# Fitting a minibinder to the YhcY kinase domain

The surface this binder covers, on the histidine kinase domain of *Bacillus subtilis* YhcY, runs from a helical face rich in leucine and methionine, past a short loop, to a helix studded with charged residues. The binder is a 64-residue miniprotein with two helices.

Target sequence: RLAQELHDSVNQMLFSVSLTAKAAKTLTKDENLQQMIDFIQNLSQDALAEMKALIWQLRPGGLEKGLAEAIKSYGALIGLKIIFTQKGCPVLTDEQEHMLWRVVQEALNNCKKHAGTDTAYVSLTASLCHAELDIIDHGAGFRYEAHAGLPSLGIKGMKERAEKAGAKFWIESALGTGTKLSIRLPLKS

Starting binder: MLRQLFDAFEELFDMIDRAIDERGREVAAAGPRATESERFRVADAAERLPRLRREVRPERRRLL

None of these binders has been made or tested, so every structure and binding effect is computed, not measured. Each step mutates the best design so far, and "position" always refers to the binder.

## The charged helix and the neighboring loop

Step 1 changes A to S at position 8, E to R at position 36 and F to L at position 40. A8 touches target M13, E36 meets target D94, and F40 rests against target E95 and H98. Predicted binding goes up, and all three mutations carry forward.

R36 loses a backbone hydrogen bond to target D94 but forms a salt bridge with E95, while L40 contacts both acids and S8 stays on target M13. Removing a negative charge beside an acidic patch plausibly helps, though the mutations cannot be credited separately.

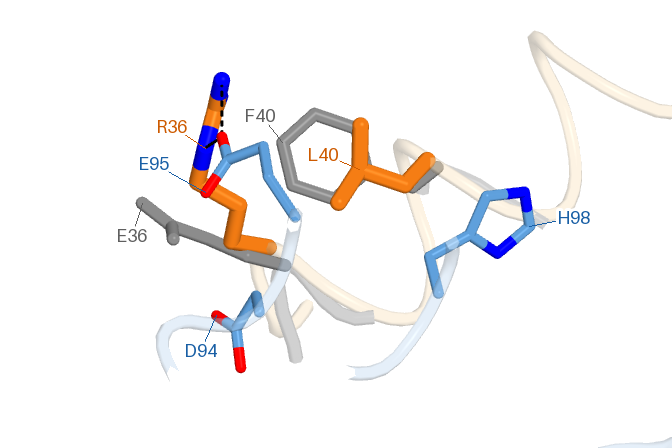
F to L at position 40 and E to R at position 36, with old side chains gray, new ones orange, and target D94, E95 and H98 blue. Throughout, dashed lines are the polar contacts of just the one model drawn; the text follows the consensus of the predictions, so the two can differ.

Step 2 tries M to Y at position 1, D to K at position 44 and E to L at position 59. M1 touches target T20, and E59 target F39 and L43. D44 hydrogen-bonds to target Q57 and pairs with R102. The variant is predicted to be far looser than the best design so far, with no reliable binding pose. Lysine facing the target's positive R102 is one likely culprit.

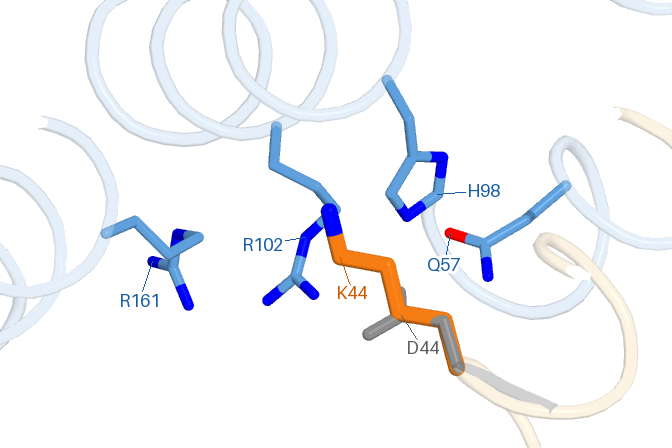
D to K at position 44, laid onto the earlier design's pose, with target Q57, H98 and R102.

Step 3 changes only R to L at position 41. R41 lies against target Q57 and hydrogen-bonds to the backbone of Q57 and R59. The predicted binding verdict: greatly improved, and L41 is kept.

Leucine retains the hydrogen bond from its own backbone to target Q57 and nestles against G62 and L63 in the loop. Binder R23 and S37 gain hydrogen bonds to the target backbone at R59 and L63, respectively. A compact nonpolar side chain seems to suit this corner and let its neighbors settle.

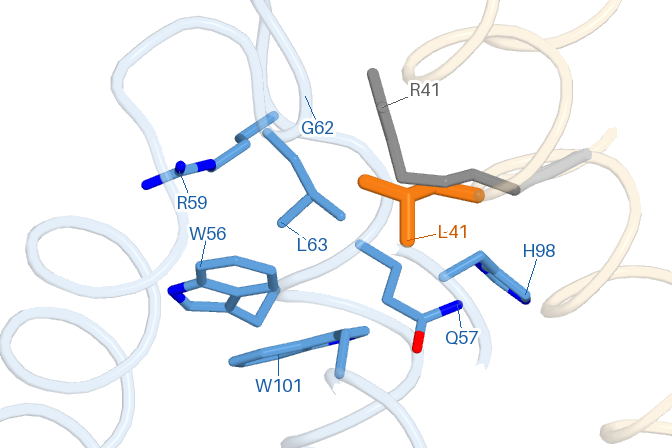
R to L at position 41, with target Q57, R59, G62 and L63.

## The nonpolar face and the loop's edge

Step 4 combines F to M at position 9, S to D at position 37 and L to R at position 40. F9 sits among target M13, S44, A47, L48 and M51. S37 bonds to the backbone of target L63, and L40 touches target D94 and H98. Predicted binding drops steeply, and no dependable pose emerges. Losing the ring may matter, as may aspartate's inability to donate a hydrogen bond as serine does.

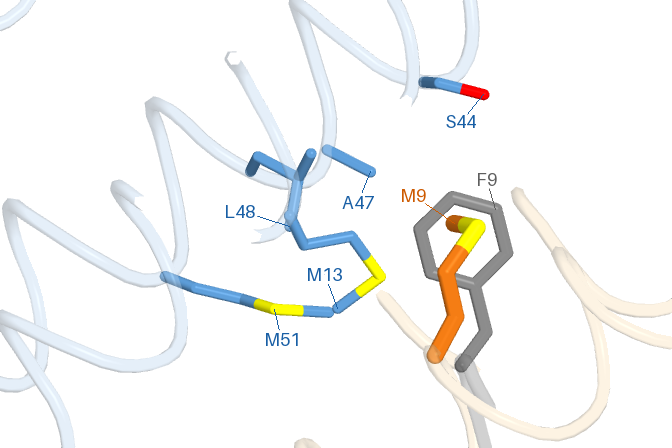
F to M at position 9, with target M13, S44, A47, L48 and M51.

Step 5 makes M to L at position 15, R to E at position 36 and L to R at position 41. M15 touches target L6, R36 pairs with target E95, and L41 lies against the loop. This binder is expected to be much looser than the best design so far.

L15 still reaches target L6, but the salt bridge disappears, along with the loop hydrogen bonds gained in step 3. Undoing that step probably accounts for much of the loss.

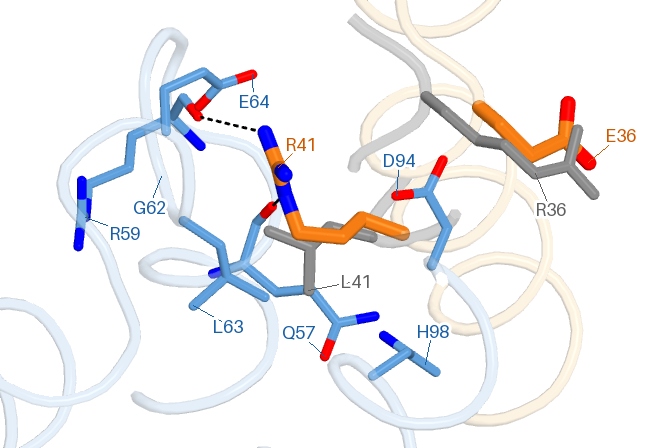
L to R at position 41 and R to E at position 36, with target Q57, G62, L63 and D94.

Step 6 brings R to E at position 3, M to Q at position 15 and T to S at position 35. R3 has no lasting target contact, M15 touches target L6, and T35 grazes target G61 and E64. The computed verdict on binding: improved, so the trio carries forward.

S35 now hydrogen-bonds to target E64, Q15 stays on target L6, and E3 remains free. The smaller serine may place its hydroxyl better, although its contribution is not isolated.

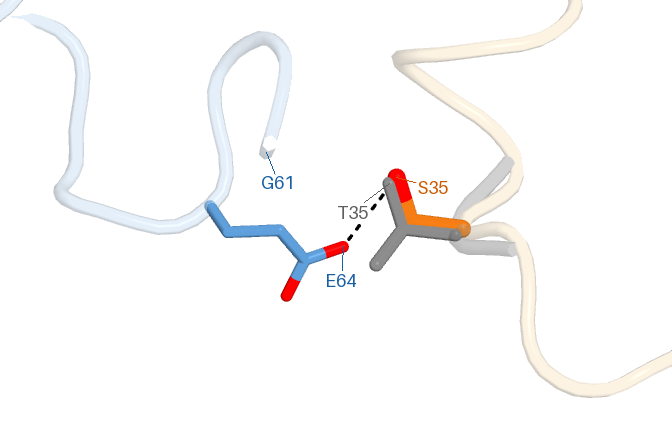
T to S at position 35, with target G61 and E64.

Step 7 pairs L to Y at position 40 with L to R at position 41. L40 contacts target D94 and H98, and L41 target Q57, G62 and L63. Modelled binding goes sharply down. Y40 only brushes target H98, while R41 trades the G62 and L63 contacts for hydrogen bonds to the target backbone. Arginine could explain the drop alone, leaving tyrosine's effect uncertain.

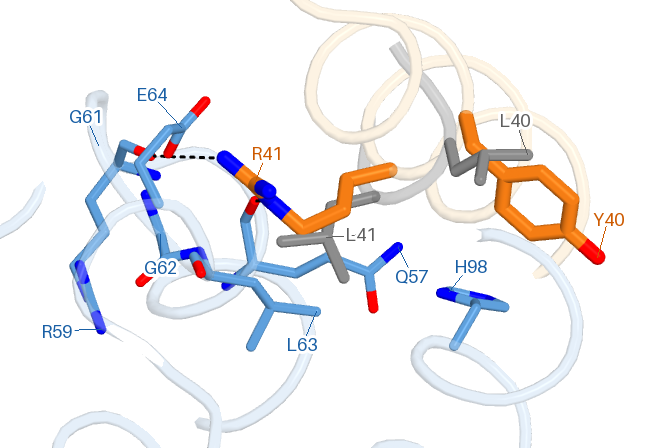
L to R at position 41 and L to Y at position 40, with target Q57, G62, L63 and H98.

## The binder's first helix and the turn beyond it

Step 8 changes E to Q at position 11, which has no regular partner on the target. Binding is predicted to be on par with the best design so far, which keeps E11. Glutamine finds no partner either, so this charge probably matters little.

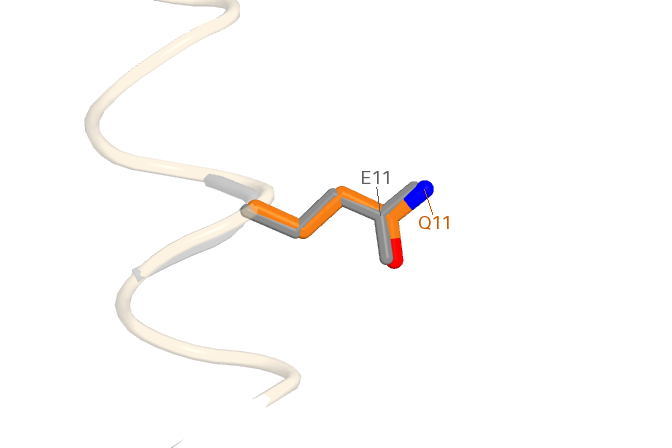
E to Q at position 11, with no target residue near enough to draw.

Step 9 tries F to M at position 9, R to N at position 36 and S to T at position 37. F9 spans the nonpolar face, R36 pairs with target E95, and S37 bonds to target L63. The predicted verdict: binding is greatly worsened.

M9 reaches only target S44. N36 hydrogen-bonds to target D94 and E95, while T37 touches target L63 without the hydrogen bond. The new polar contacts apparently cannot offset what is lost at positions 9 and 37.

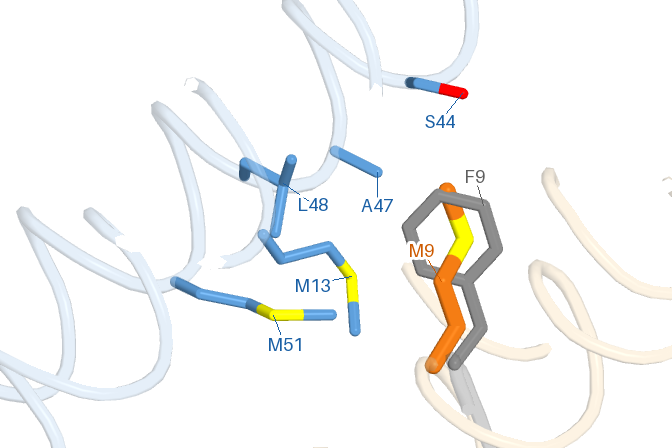
F to M at position 9, among target M13, S44, A47, L48 and M51.

Step 10 introduces L to W at position 2, S to Y at position 35 and A to N at position 45. The old residues meet target I40, E64 and L54, respectively. Predicted binding falls a long way, and the binder cannot be placed reliably. Every replacement is larger, so crowding is possible, and asparagine also puts a polar group against a leucine.

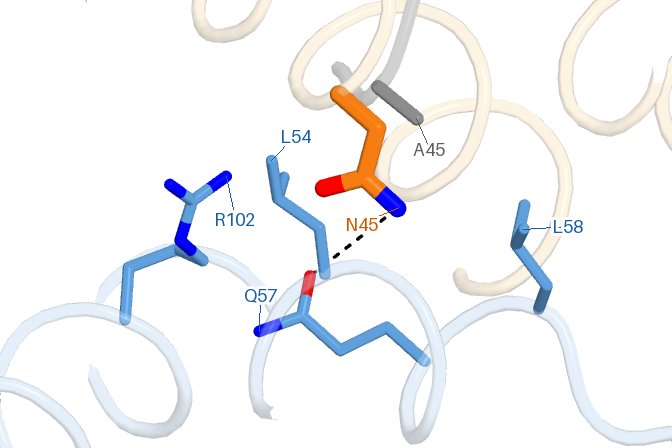
A to N at position 45, with target L54, Q57, L58 and R102.

Step 11 makes L to R at position 41 alone, replacing the side chain against target Q57, G62 and L63. The prediction is a far looser binder than the best design so far.

R41 still reaches target Q57 and L63 but loses G62, and binder R23 and S37 lose their bonds to target R59 and L63. Together with step 3, this suggests that leucine supports a whole network along the loop.

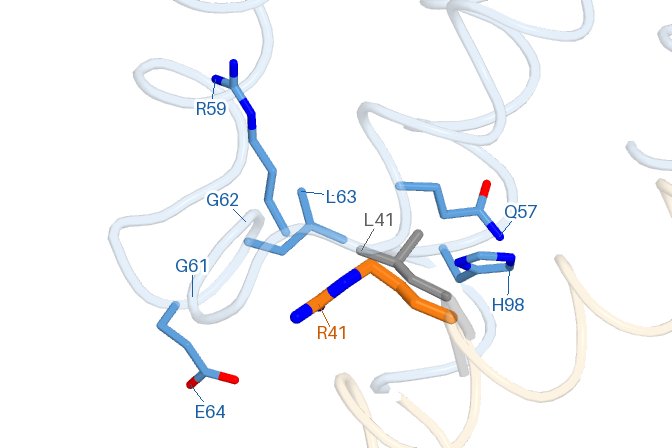
L to R at position 41, with target Q57, R59, G62 and L63.

## Along the binder's second helix

Step 12 changes E to V at position 55 and P to R at position 58. Neither old residue holds on to the target. The modelled binding verdict: improved, and both mutations stay.

The new residues make no steady contact either, and binder L12 gaining target M13 hardly explains the result. Proline disrupts helical hydrogen bonding, so replacing it may steady the helix, but valine's share is unknown.

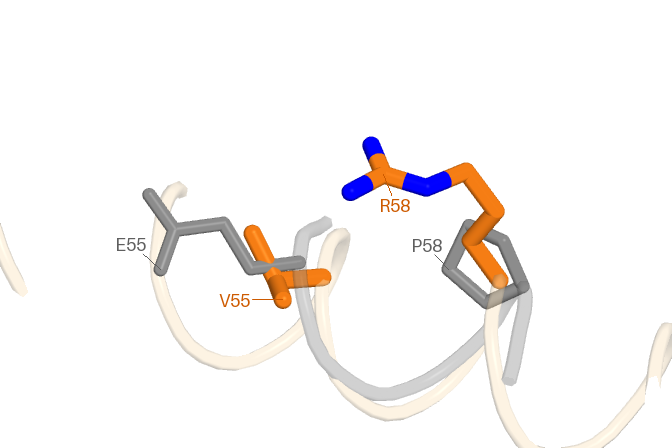
E to V at position 55 and P to R at position 58, with no target residue near enough to draw.

Step 13 combines I to W at position 20, L to N at position 40 and R to S at position 48. I20 touches target L58, and L40 target D94 and H98. R48 lies across target L54, pairs with E50, and hydrogen-bonds to Q57 and Q105. Computed binding plunges, leaving no trustworthy pose. Serine is probably too short for arginine's partners, though the other mutations may also hurt.

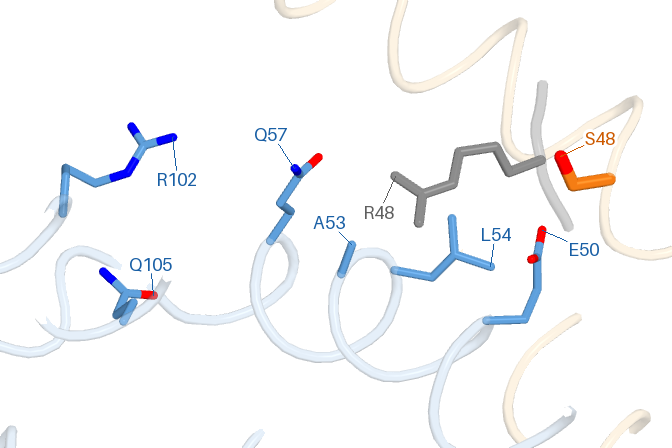
R to S at position 48, with target E50, L54, Q57 and Q105.

## From the methionine patch to the acidic pair

Step 14 makes F to L at position 9, Q to I at position 15 and E to K at position 38. F9 sits between target M13 and M51, Q15 touches target L6, and E38 bonds to the backbone of target G61. The variant is predicted to be looser than the best design so far.

L9 keeps target M13, L48 and M51 but misses S44 and A47, while I15 stays on target L6. K38 bonds to target P60 and pairs with E64, which binder S35 releases. Either thinner packing or the rearranged loop contacts could be responsible.

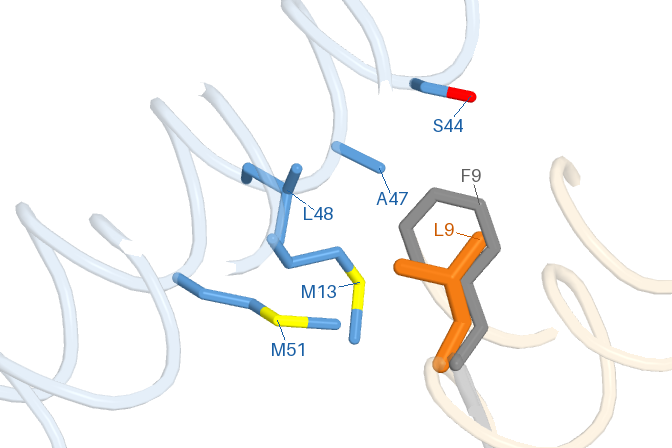
F to L at position 9, with target M13, S44, A47, L48 and M51.

Step 15 tries L to Y at position 5, F to Q at position 9 and V to L at position 56. L5 touches target M13, F9 covers the methionine patch, and V56 skims target A47. The predicted verdict on binding: worsened.

Y5 adds target V17 and a hydrogen bond to S44, and L56 settles against target L43 and A47. Q9, however, retains only target M13. A polar side chain in this greasy spot probably costs more than its neighbors recover.

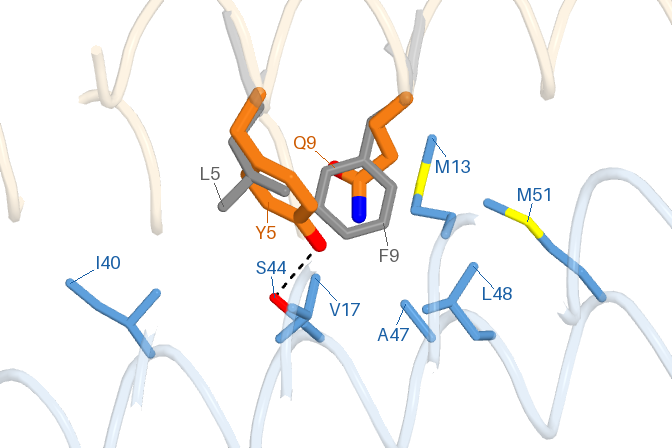
F to Q at position 9 and L to Y at position 5, with target M13, V17, S44 and M51.

Step 16 changes R to A at position 36, where arginine touches target D94 and pairs with E95. Predicted binding stays put, and R36 is retained. Alanine keeps the D94 contact without the salt bridge, and binder S37 gains a hydrogen bond to target E64. The bridge thus looks dispensable, a caution against crediting it for step 1.

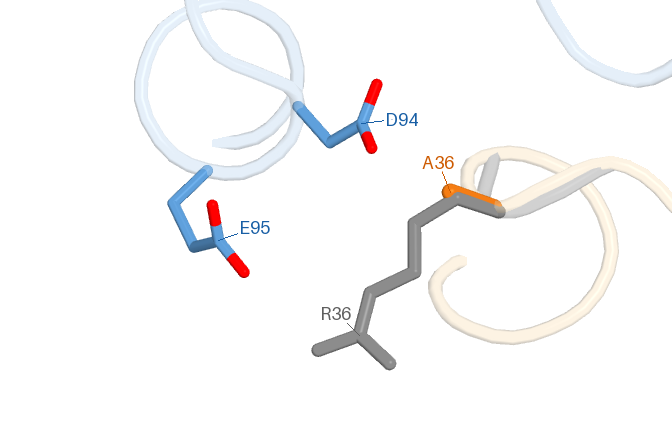
R to A at position 36, with target D94 and E95.

## The whole interface

The best design overall comes from step 12 and also carries the mutations of steps 1, 3 and 6. It is predicted to bind far better than the start, with a confidently modelled interface.

Final binder: MLEQLFDSFEELFDQIDRAIDERGREVAAAGPRASRSERLLVADAAERLPRLRRVVRRERRRLL

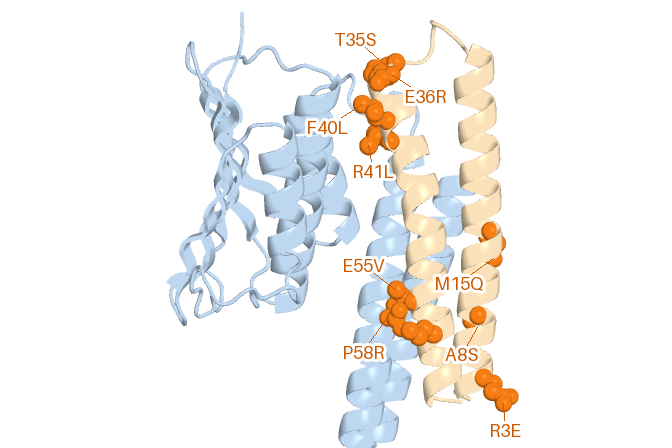
The final complex, with the target pale blue, the binder pale orange, and side chains that differ from the start as orange spheres.

The predictions most clearly favor leucine over arginine at position 41, against the target's loop. They also favor phenylalanine at position 9 on the nonpolar face, although its replacements always come with other mutations. Binder L12, I16 and I20 extend that nonpolar contact.

On similarly shared evidence, the favored designs have small hydrogen-bonding serines at positions 35 and 37, leucine at 40, alanine at 45 and no proline at 58. They keep an acid at 44 for target R102 and a long, positive side chain at 48 for target E50. Charge at positions 11 and 36 seems optional. The predictions argue against shrinking or polarizing position 9, reversing the charge at 44, shortening 48 and, above all, putting arginine at 41.